Changing a minibinder against acylphosphatase

The target is a bacterial acylphosphatase, with this sequence: MKVLHCIVKGRVQGVGFRYFVMDEARQLNVNGWVRNLPDGDVELEAAGEKEDLENLLVRVRQGPILSRVDQVLSDWREGEAPSEGSSWGVEYRF

The starting minibinder is: EAIDADLDDDEVVDFVYYARGLLEEAGLPDPGMFELVVELLGPAPPPPGAPPDPKKRYRIRLTLRASPPARRAARRVRRRLRRALRR

Modelled complex:
């Protein structure tokens, strides 16, 4: 199993991005979290099979219809679970 | 047909925009086949473990109505919205 970490840049907050990620991840049976960052980016981490995470990344690069995704910074590691996330942020878990 | 959620103001905006996006995907041939109604029902308590001085939260009801030809699409949209809210 793999863990995917993403920083999503663009017009990505206030456009349904977090709910978009939660819905897509649940359809793909991957577990993780997504949160807004103070700088306007969206951060997420997901754990699952590589193919499912690759499919999630495709959807993240597209974003919900009202968003504009300019860049996705992605990083991969071995693992069965996402990190616990930031202690100073509120994340949506899936 | 109605979806209730306890959300802060930031989350309401995010959720309503997600819903609008799903309707645009579903309603491309005739966008007038859907009606989305958002109602403020009242205040909601902070979630467990909220930080000091938490954001105010509101109980929101989102109702999606559809003309007869669009009812199947509306059911799919409601299912996706409920799935996105599930914790």
């Amino acid at each position: 199993m793999k863990v995917l970490h993403c920083i999503v840049k663009g017009r990505v907050q206030g456009v349904g991005f977090r709910y978009f990620v939660m819905d897509e991840a649940r359809q793909l049976n991957v577990n993780g979290w997504v949160r807004n960052l103070p700088d306007g980016d969206v951060e997420l981490e997901a754990a699952g099979e590589k193919e499912d995470l690759e499919n999630l990344l495709v959807r993240v690069r597209q974003g919900p219809i009202l968003s504009r995704v300019d860049q996705v910074l992605s990083d991969w590691r071995e693992g069965e679970a996402p990190s616990e996330g930031s202690s100073w942020g509120v994340e949506y878990r899936f | 047909e109605a979806i209730d959620a306890d959300l802060d103001d930031d989350e309401v905006v995010d959720f309503v925009y997600y819903a609008r996006g799903l309707l645009e995907e579903a309603g491309l041939p005739d966008p007038g086949m859907f009606e989305l109604v958002v109602e403020l029902l009242g205040p909601a308590p902070p979630p467990p473990g909220a930080p000091p001085d938490p954001k105010k939260r509101y109980r929101i009801r989102l109702t999606l109505r559809a003309s007869p030809p669009a009812r199947r699409a509306a059911r799919r949209v409601r299912r996706r919205l409920r799935r996105a809210l599930r914790r």

Every structure and every effect on binding described here is a computed estimate, plausible perhaps, but not measured.

We begin with Y18->S/R87->Y. Binder Y18, in the first helix, rests against target G16, Y19 and F20 and hydrogen-bonds to target D23, while the binder's terminal R87 only grazes target R26, E91 and Y92. The pair is predicted to destabilize the complex greatly. No reliable binding arrangement emerges. Losing the aromatic ring is a likely cause, though the two changes cannot be separated.

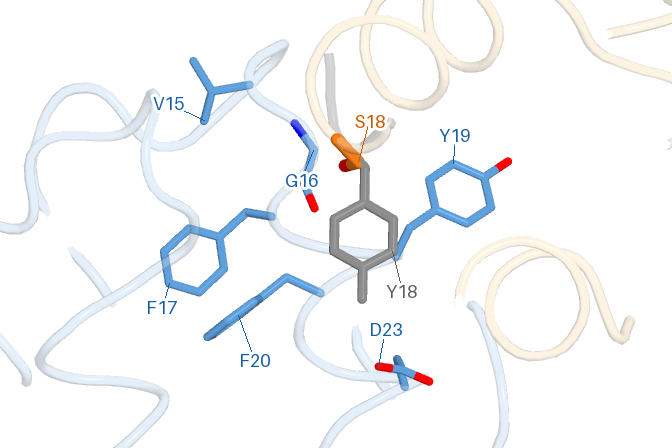
Y18->S near target G16, Y19, F20 and D23, with the old side chain gray, the new one orange and target residues blue. Dashes in these pictures mark polar contacts in a single prediction; the text follows the consensus of the predictions, so the two can differ.

Next comes R80->N/R87->Y, which repeats the terminal change. Binder R80, in the second helix, forms salt bridges with target D23 and E24, close to the positive target R59. This variant is predicted to destabilize the complex, and its placement is uncertain. Neutral asparagine probably serves the acidic pair less well, but the tyrosine may contribute too.

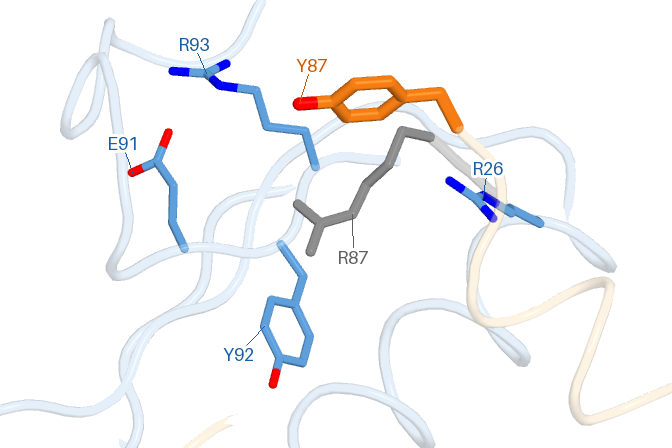
R87->Y beside target R26, E91, Y92 and R93.

Now consider E25->Y/A84->R. Binder E25 brushes target I65, and binder A84 sits against target Y19, its backbone hydrogen-bonded to target R26. The prediction is a strong destabilization, with no dependable structure to inspect. Arginine may be too large for the alanine's space, although this pair cannot establish that.

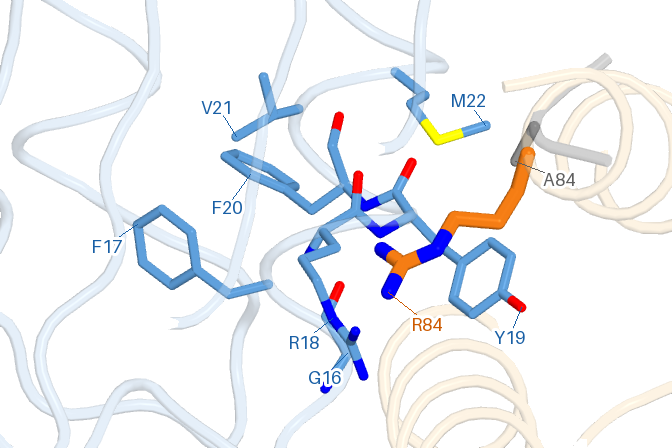
A84->R with target R18, Y19, F20 and M22.

In R20->L, the change falls on a first-helix arginine that scarcely reaches target L66. It is predicted to stabilize the complex, so this variant replaces the starting design as the incumbent, the best so far and the base for further changes. Leucine makes equally little contact, while binder Y17 loses its packing with target L66 and binder A84 its hydrogen bond to target R26. These contacts do not explain the gain.

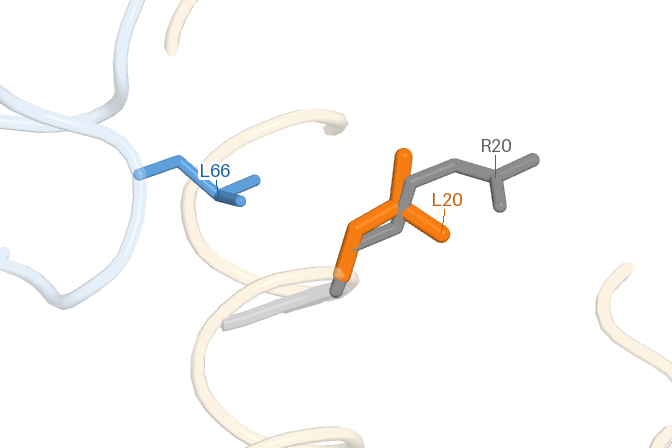
R20->L next to target L66.

Back in the second helix, we have R83->A. This arginine makes a salt bridge with target D23, leans on target Q27 and hydrogen-bonds through its backbone to target R26. Alanine is predicted to destabilize the complex. The binder cannot be placed with confidence, but a methyl group cannot form the salt bridge, which is the likely cost.

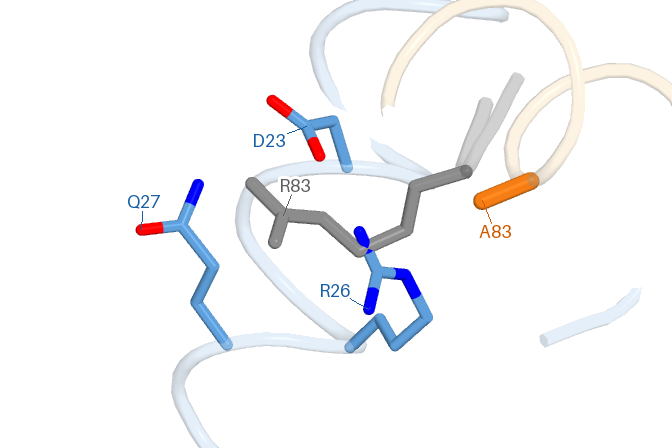
R83->A with target D23, R26 and Q27.

R83->V/R86->E replaces that same arginine along with binder R86, a tail residue that lies against target R26 despite their shared charge and makes a backbone hydrogen bond to it. Together they are predicted to destabilize the complex. Valine only skims target R26, glutamate finds no lasting partner, and binder R80 loses its salt bridge to target E24. Any relief from charge repulsion seems outweighed by the lost contacts.

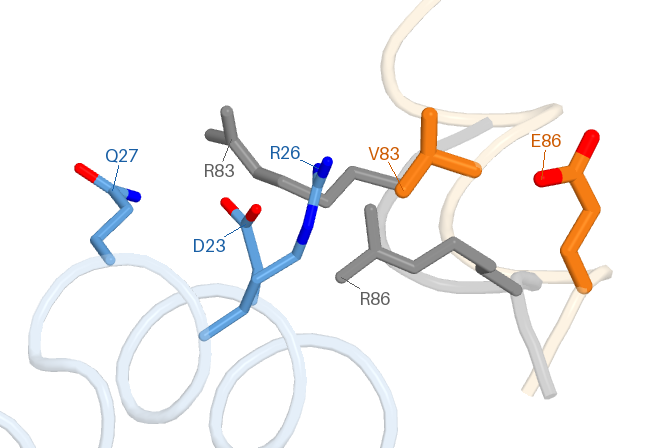
R83->V/R86->E with target D23, R26 and Q27.

What about E11->M? Binder E11, in the first helix, touches target Y92 and hydrogen-bonds to it. Predicted stability is essentially unchanged, and the incumbent stays. Methionine gives up the hydrogen bond but lies along target R18, Y19 and Y92, and, among other shifts, binder D8 picks up a hydrogen bond to target Y92. Gains and losses appear to cancel.

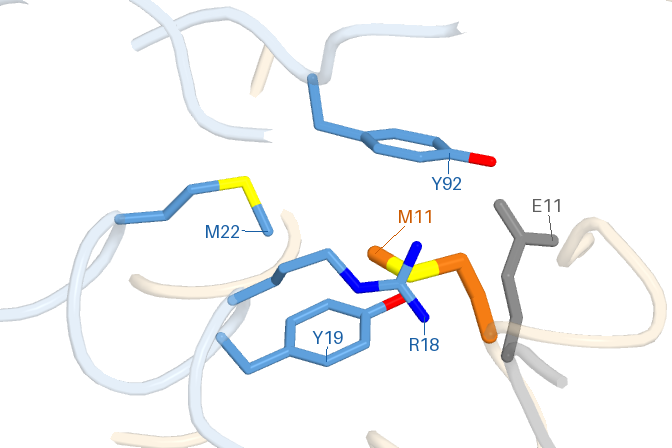
E11->M among target R18, Y19, M22 and Y92.

Farther along that helix, G21->K replaces a glycine in faint contact with target I65 and L66. The complex is predicted to be severely destabilized, and no clear binding geometry remains. A long, charged side chain plausibly fits badly where the helix passes these hydrophobic residues.

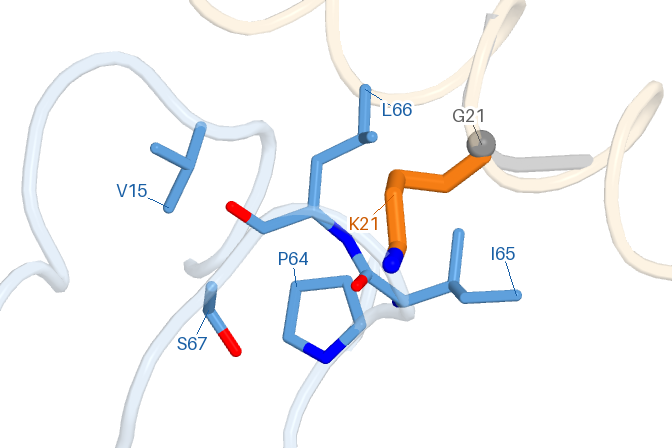
G21->K near target V15, P64, I65 and L66.

With F15->H, we exchange a first-helix ring that rests on target Y19. Histidine is predicted to destabilize the complex substantially. Its contacts cannot be read reliably, but a smaller, more polar ring is probably a poorer partner for that tyrosine.

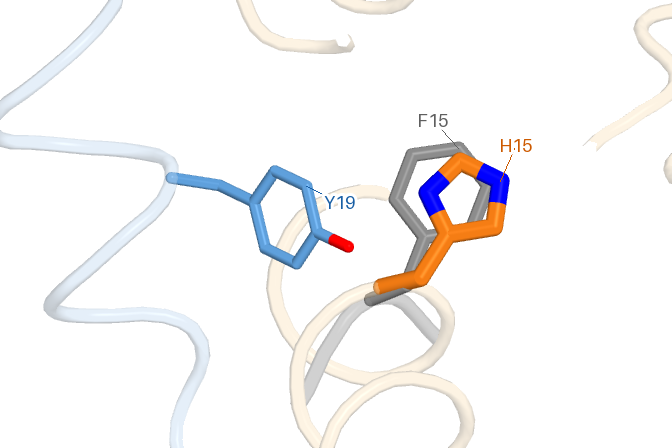
F15->H beside target Y19.

The variant Y17->A shortens a first-helix residue that lies against target V15. It is predicted to stabilize the complex greatly and becomes the incumbent, with R20->L retained. Alanine still meets target V15. Perhaps a methyl group is all this contact needs and the bulky ring hindered the helix from settling, though the contacts alone do not account for so large a gain.

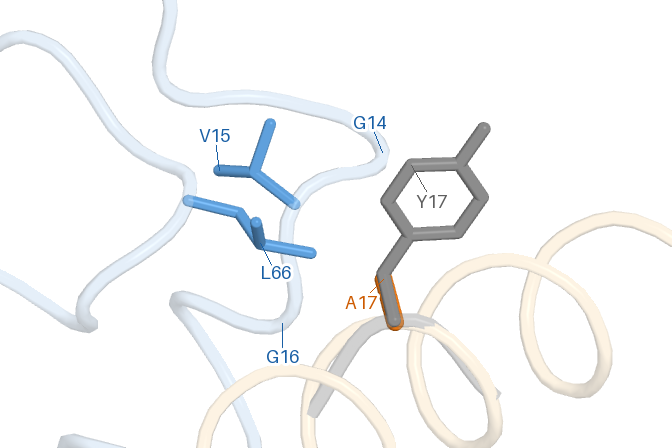
Y17->A with target G14, V15, G16 and L66.

A17->G then removes that methyl group from its place against target V15. Here we get a large predicted destabilization. Glycine hardly reaches target G14, V15, G16 and L66, although binder D14 gains a backbone hydrogen bond with target G16. Alanine probably offers both a small hydrophobic contact and helix support that flexible glycine lacks.

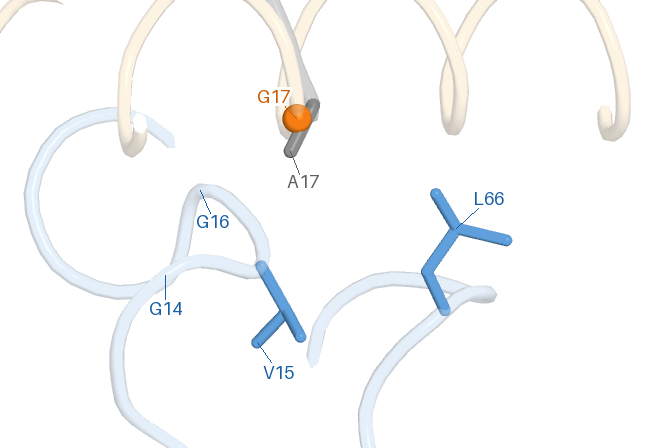
A17->G with target G14, V15, G16 and L66.

We turn to A84->Y, where the incumbent's alanine nestles against target Y19 and D23. This change is predicted to destabilize the complex sharply. Tyrosine reaches target Y19, M22, D23 and R26, even hydrogen-bonding to that aspartate. However, binder Y18 loses its packing with target G16, and binder R80 its salt bridge to target E24. The ring may wedge the partners apart, gaining local contacts at the expense of others.

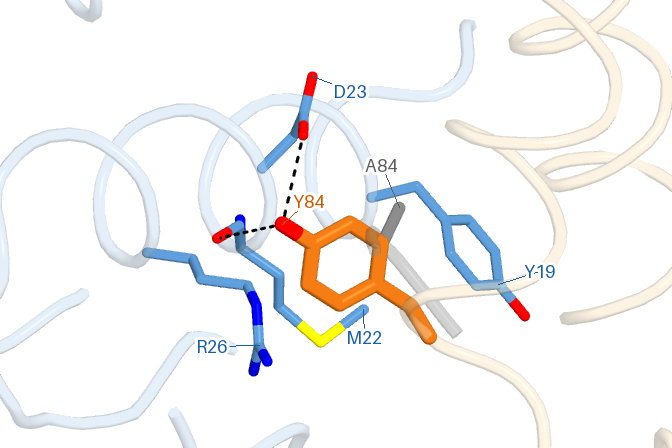
A84->Y among target Y19, M22, D23 and R26.

V12->L alters a first-helix valine with no consistent target contact. It is predicted to leave stability about where it was, and is not kept. Leucine finds no partner either, so the interface presumably feels little of this conservative change.

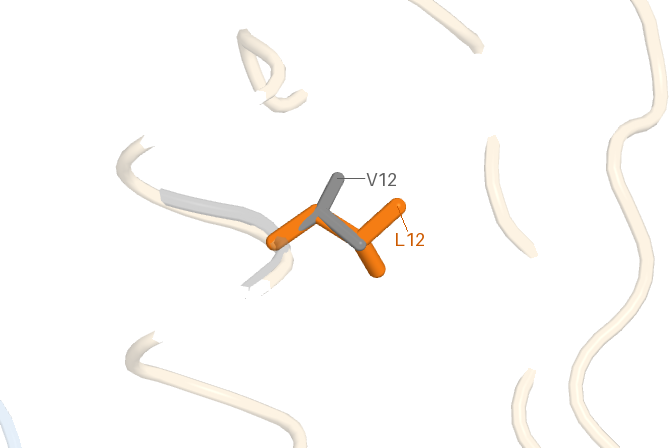
V12->L, with no target residue near enough to draw.

Take D10->P/A84->L next. Binder D10 forms a salt bridge with target R18, and binder A84 again adjoins target Y19 and D23. The predicted destabilization is large, and the binder's position becomes uncertain. Proline removes a charge and may disturb the first helix, while leucine may crowd the interface as tyrosine seemed to. Either could be responsible.

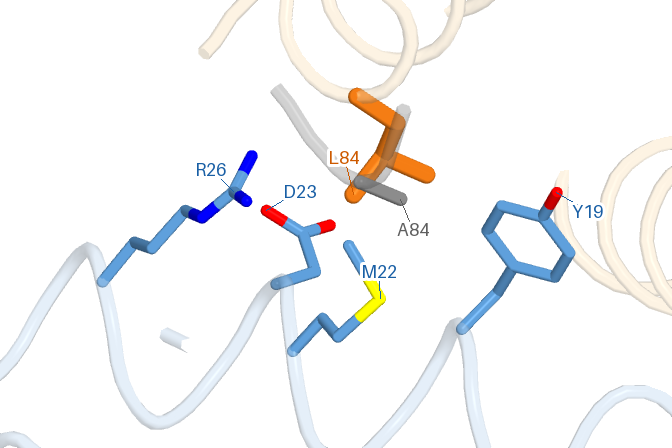
A84->L with target Y19, M22, D23 and R26.

Just past the second helix, L85->F changes another residue touching target Y19. Phenylalanine is predicted to destabilize the complex. It touches the same tyrosine, so the contacts offer no clear explanation, though the rigid ring may fit less comfortably.

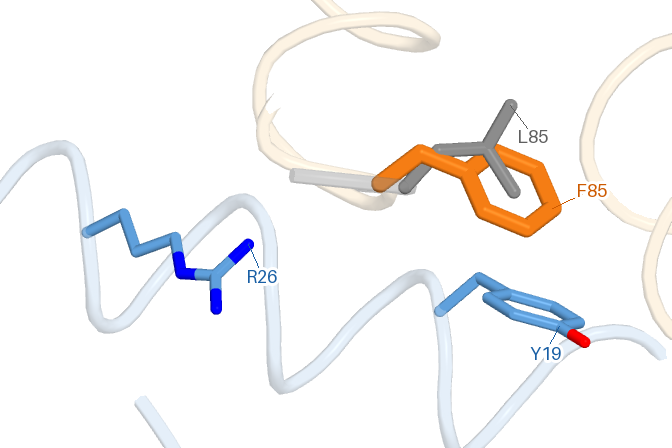
L85->F beside target Y19 and R26.

In Y18->L/E25->F, binder Y18 starts out against target G16, Y19, F20 and D23, with a hydrogen bond to the aspartate, and binder E25 rests on target I65. The combination is predicted to destabilize the complex heavily, leaving no trustworthy arrangement. Leucine may be unable to replace a broad, flat ring, but the new phenylalanine could also be at fault.

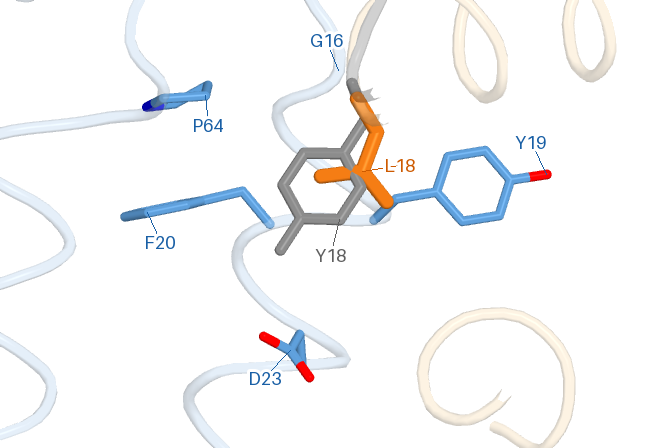
Y18->L near target G16, Y19, F20 and D23.

F15->Y/Y18->F moves a hydroxyl group between two binder rings. Binder F15 contacts target Y19, while binder Y18 covers the patch just described and hydrogen-bonds to target D23. The swap is predicted to stabilize the complex, and both changes join the incumbent. Binder Y15 stays on target Y19, and binder F18 keeps target Y19, F20 and D23 without the hydrogen bond, while binder L85 slips off target Y19. This suggests that position 18 needs its ring more than its hydroxyl, though neither change can be credited alone.

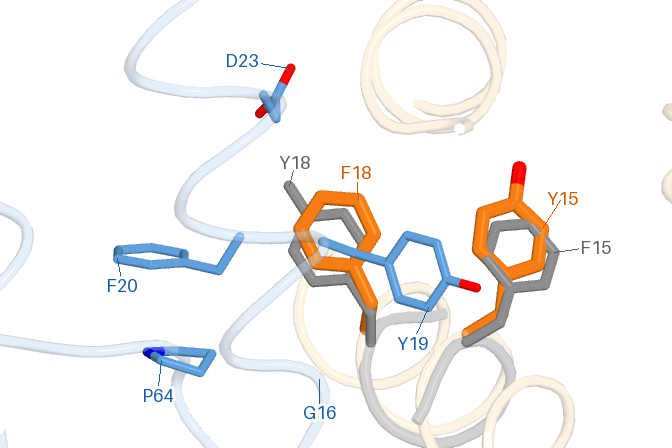
F15->Y/Y18->F with target G16, Y19, F20 and D23.

Now take E11->D/R83->A. Binder E11 touches and hydrogen-bonds to target Y92, and binder R83 has a salt bridge to target D23 plus packing and hydrogen bonds with target R26 and Q27. This variant is predicted to destabilize the complex greatly. Aspartate keeps the bond to target Y92 and adds a salt bridge with target R18, but alanine retains only the backbone bond to target R26. Since R83->A was unfavorable alone, it probably explains at least part of the loss.

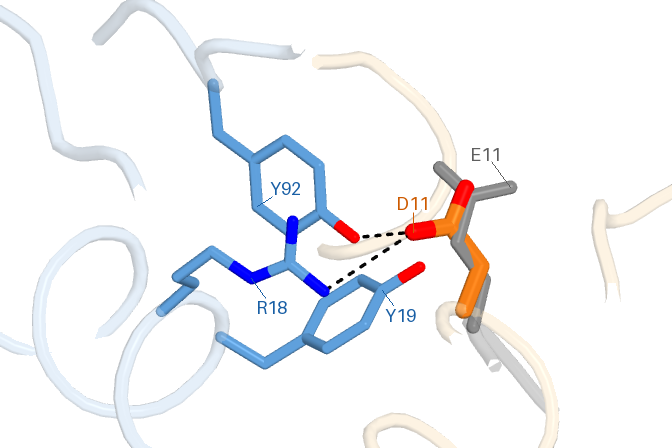
E11->D with target R18, Y19 and Y92.

The best design overall carries F15->Y/Y17->A/Y18->F/R20->L and is predicted to form a much more stable complex than the starting binder. Its sequence is: EAIDADLDDDEVVDYVAFALGLLEEAGLPDPGMFELVVELLGPAPPPPGAPPDPKKRYRIRLTLRASPPARRAARRVRRRLRRALRR

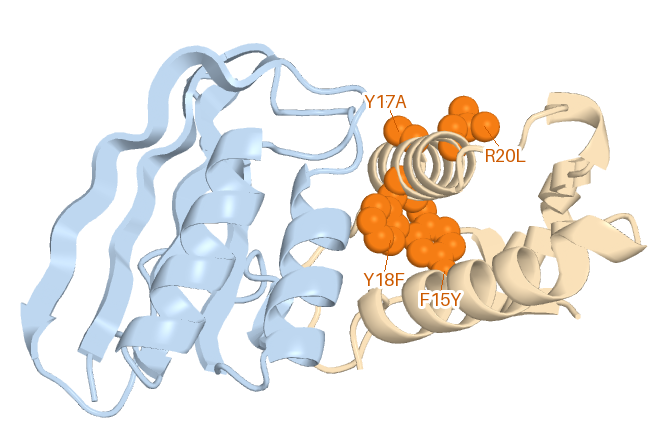
The final complex, with the target pale blue, the binder pale orange and the side chains of F15->Y/Y17->A/Y18->F/R20->L as orange spheres.

So what does this target want? The predictions favor aromatic rings at binder positions 15 and 18, best as tyrosine and phenylalanine together, over the patch formed by target Y19 and F20. They favor alanine at binder position 17, against target V15, and at 84, against target Y19. Leucine is preferred to arginine at binder position 20, for unclear reasons.

Around that core, the predictions favor complementary polar groups. Binder R80 pairs with target D23 and E24, and binder R83 with target D23. Binder D14, never varied, pairs with target R18 and hydrogen-bonds to the backbone of target G14, V15 and G16. Binder position 11 meets target Y92 about equally well with glutamate or methionine. On the binder, the predictions argue against bulk at 84, lysine at 21, histidine at 15, glycine or tyrosine at 17, phenylalanine at 85 and losing the arginine at 83. Less directly, from paired changes, they also argue against giving up the ring at 18 or the charge at 80.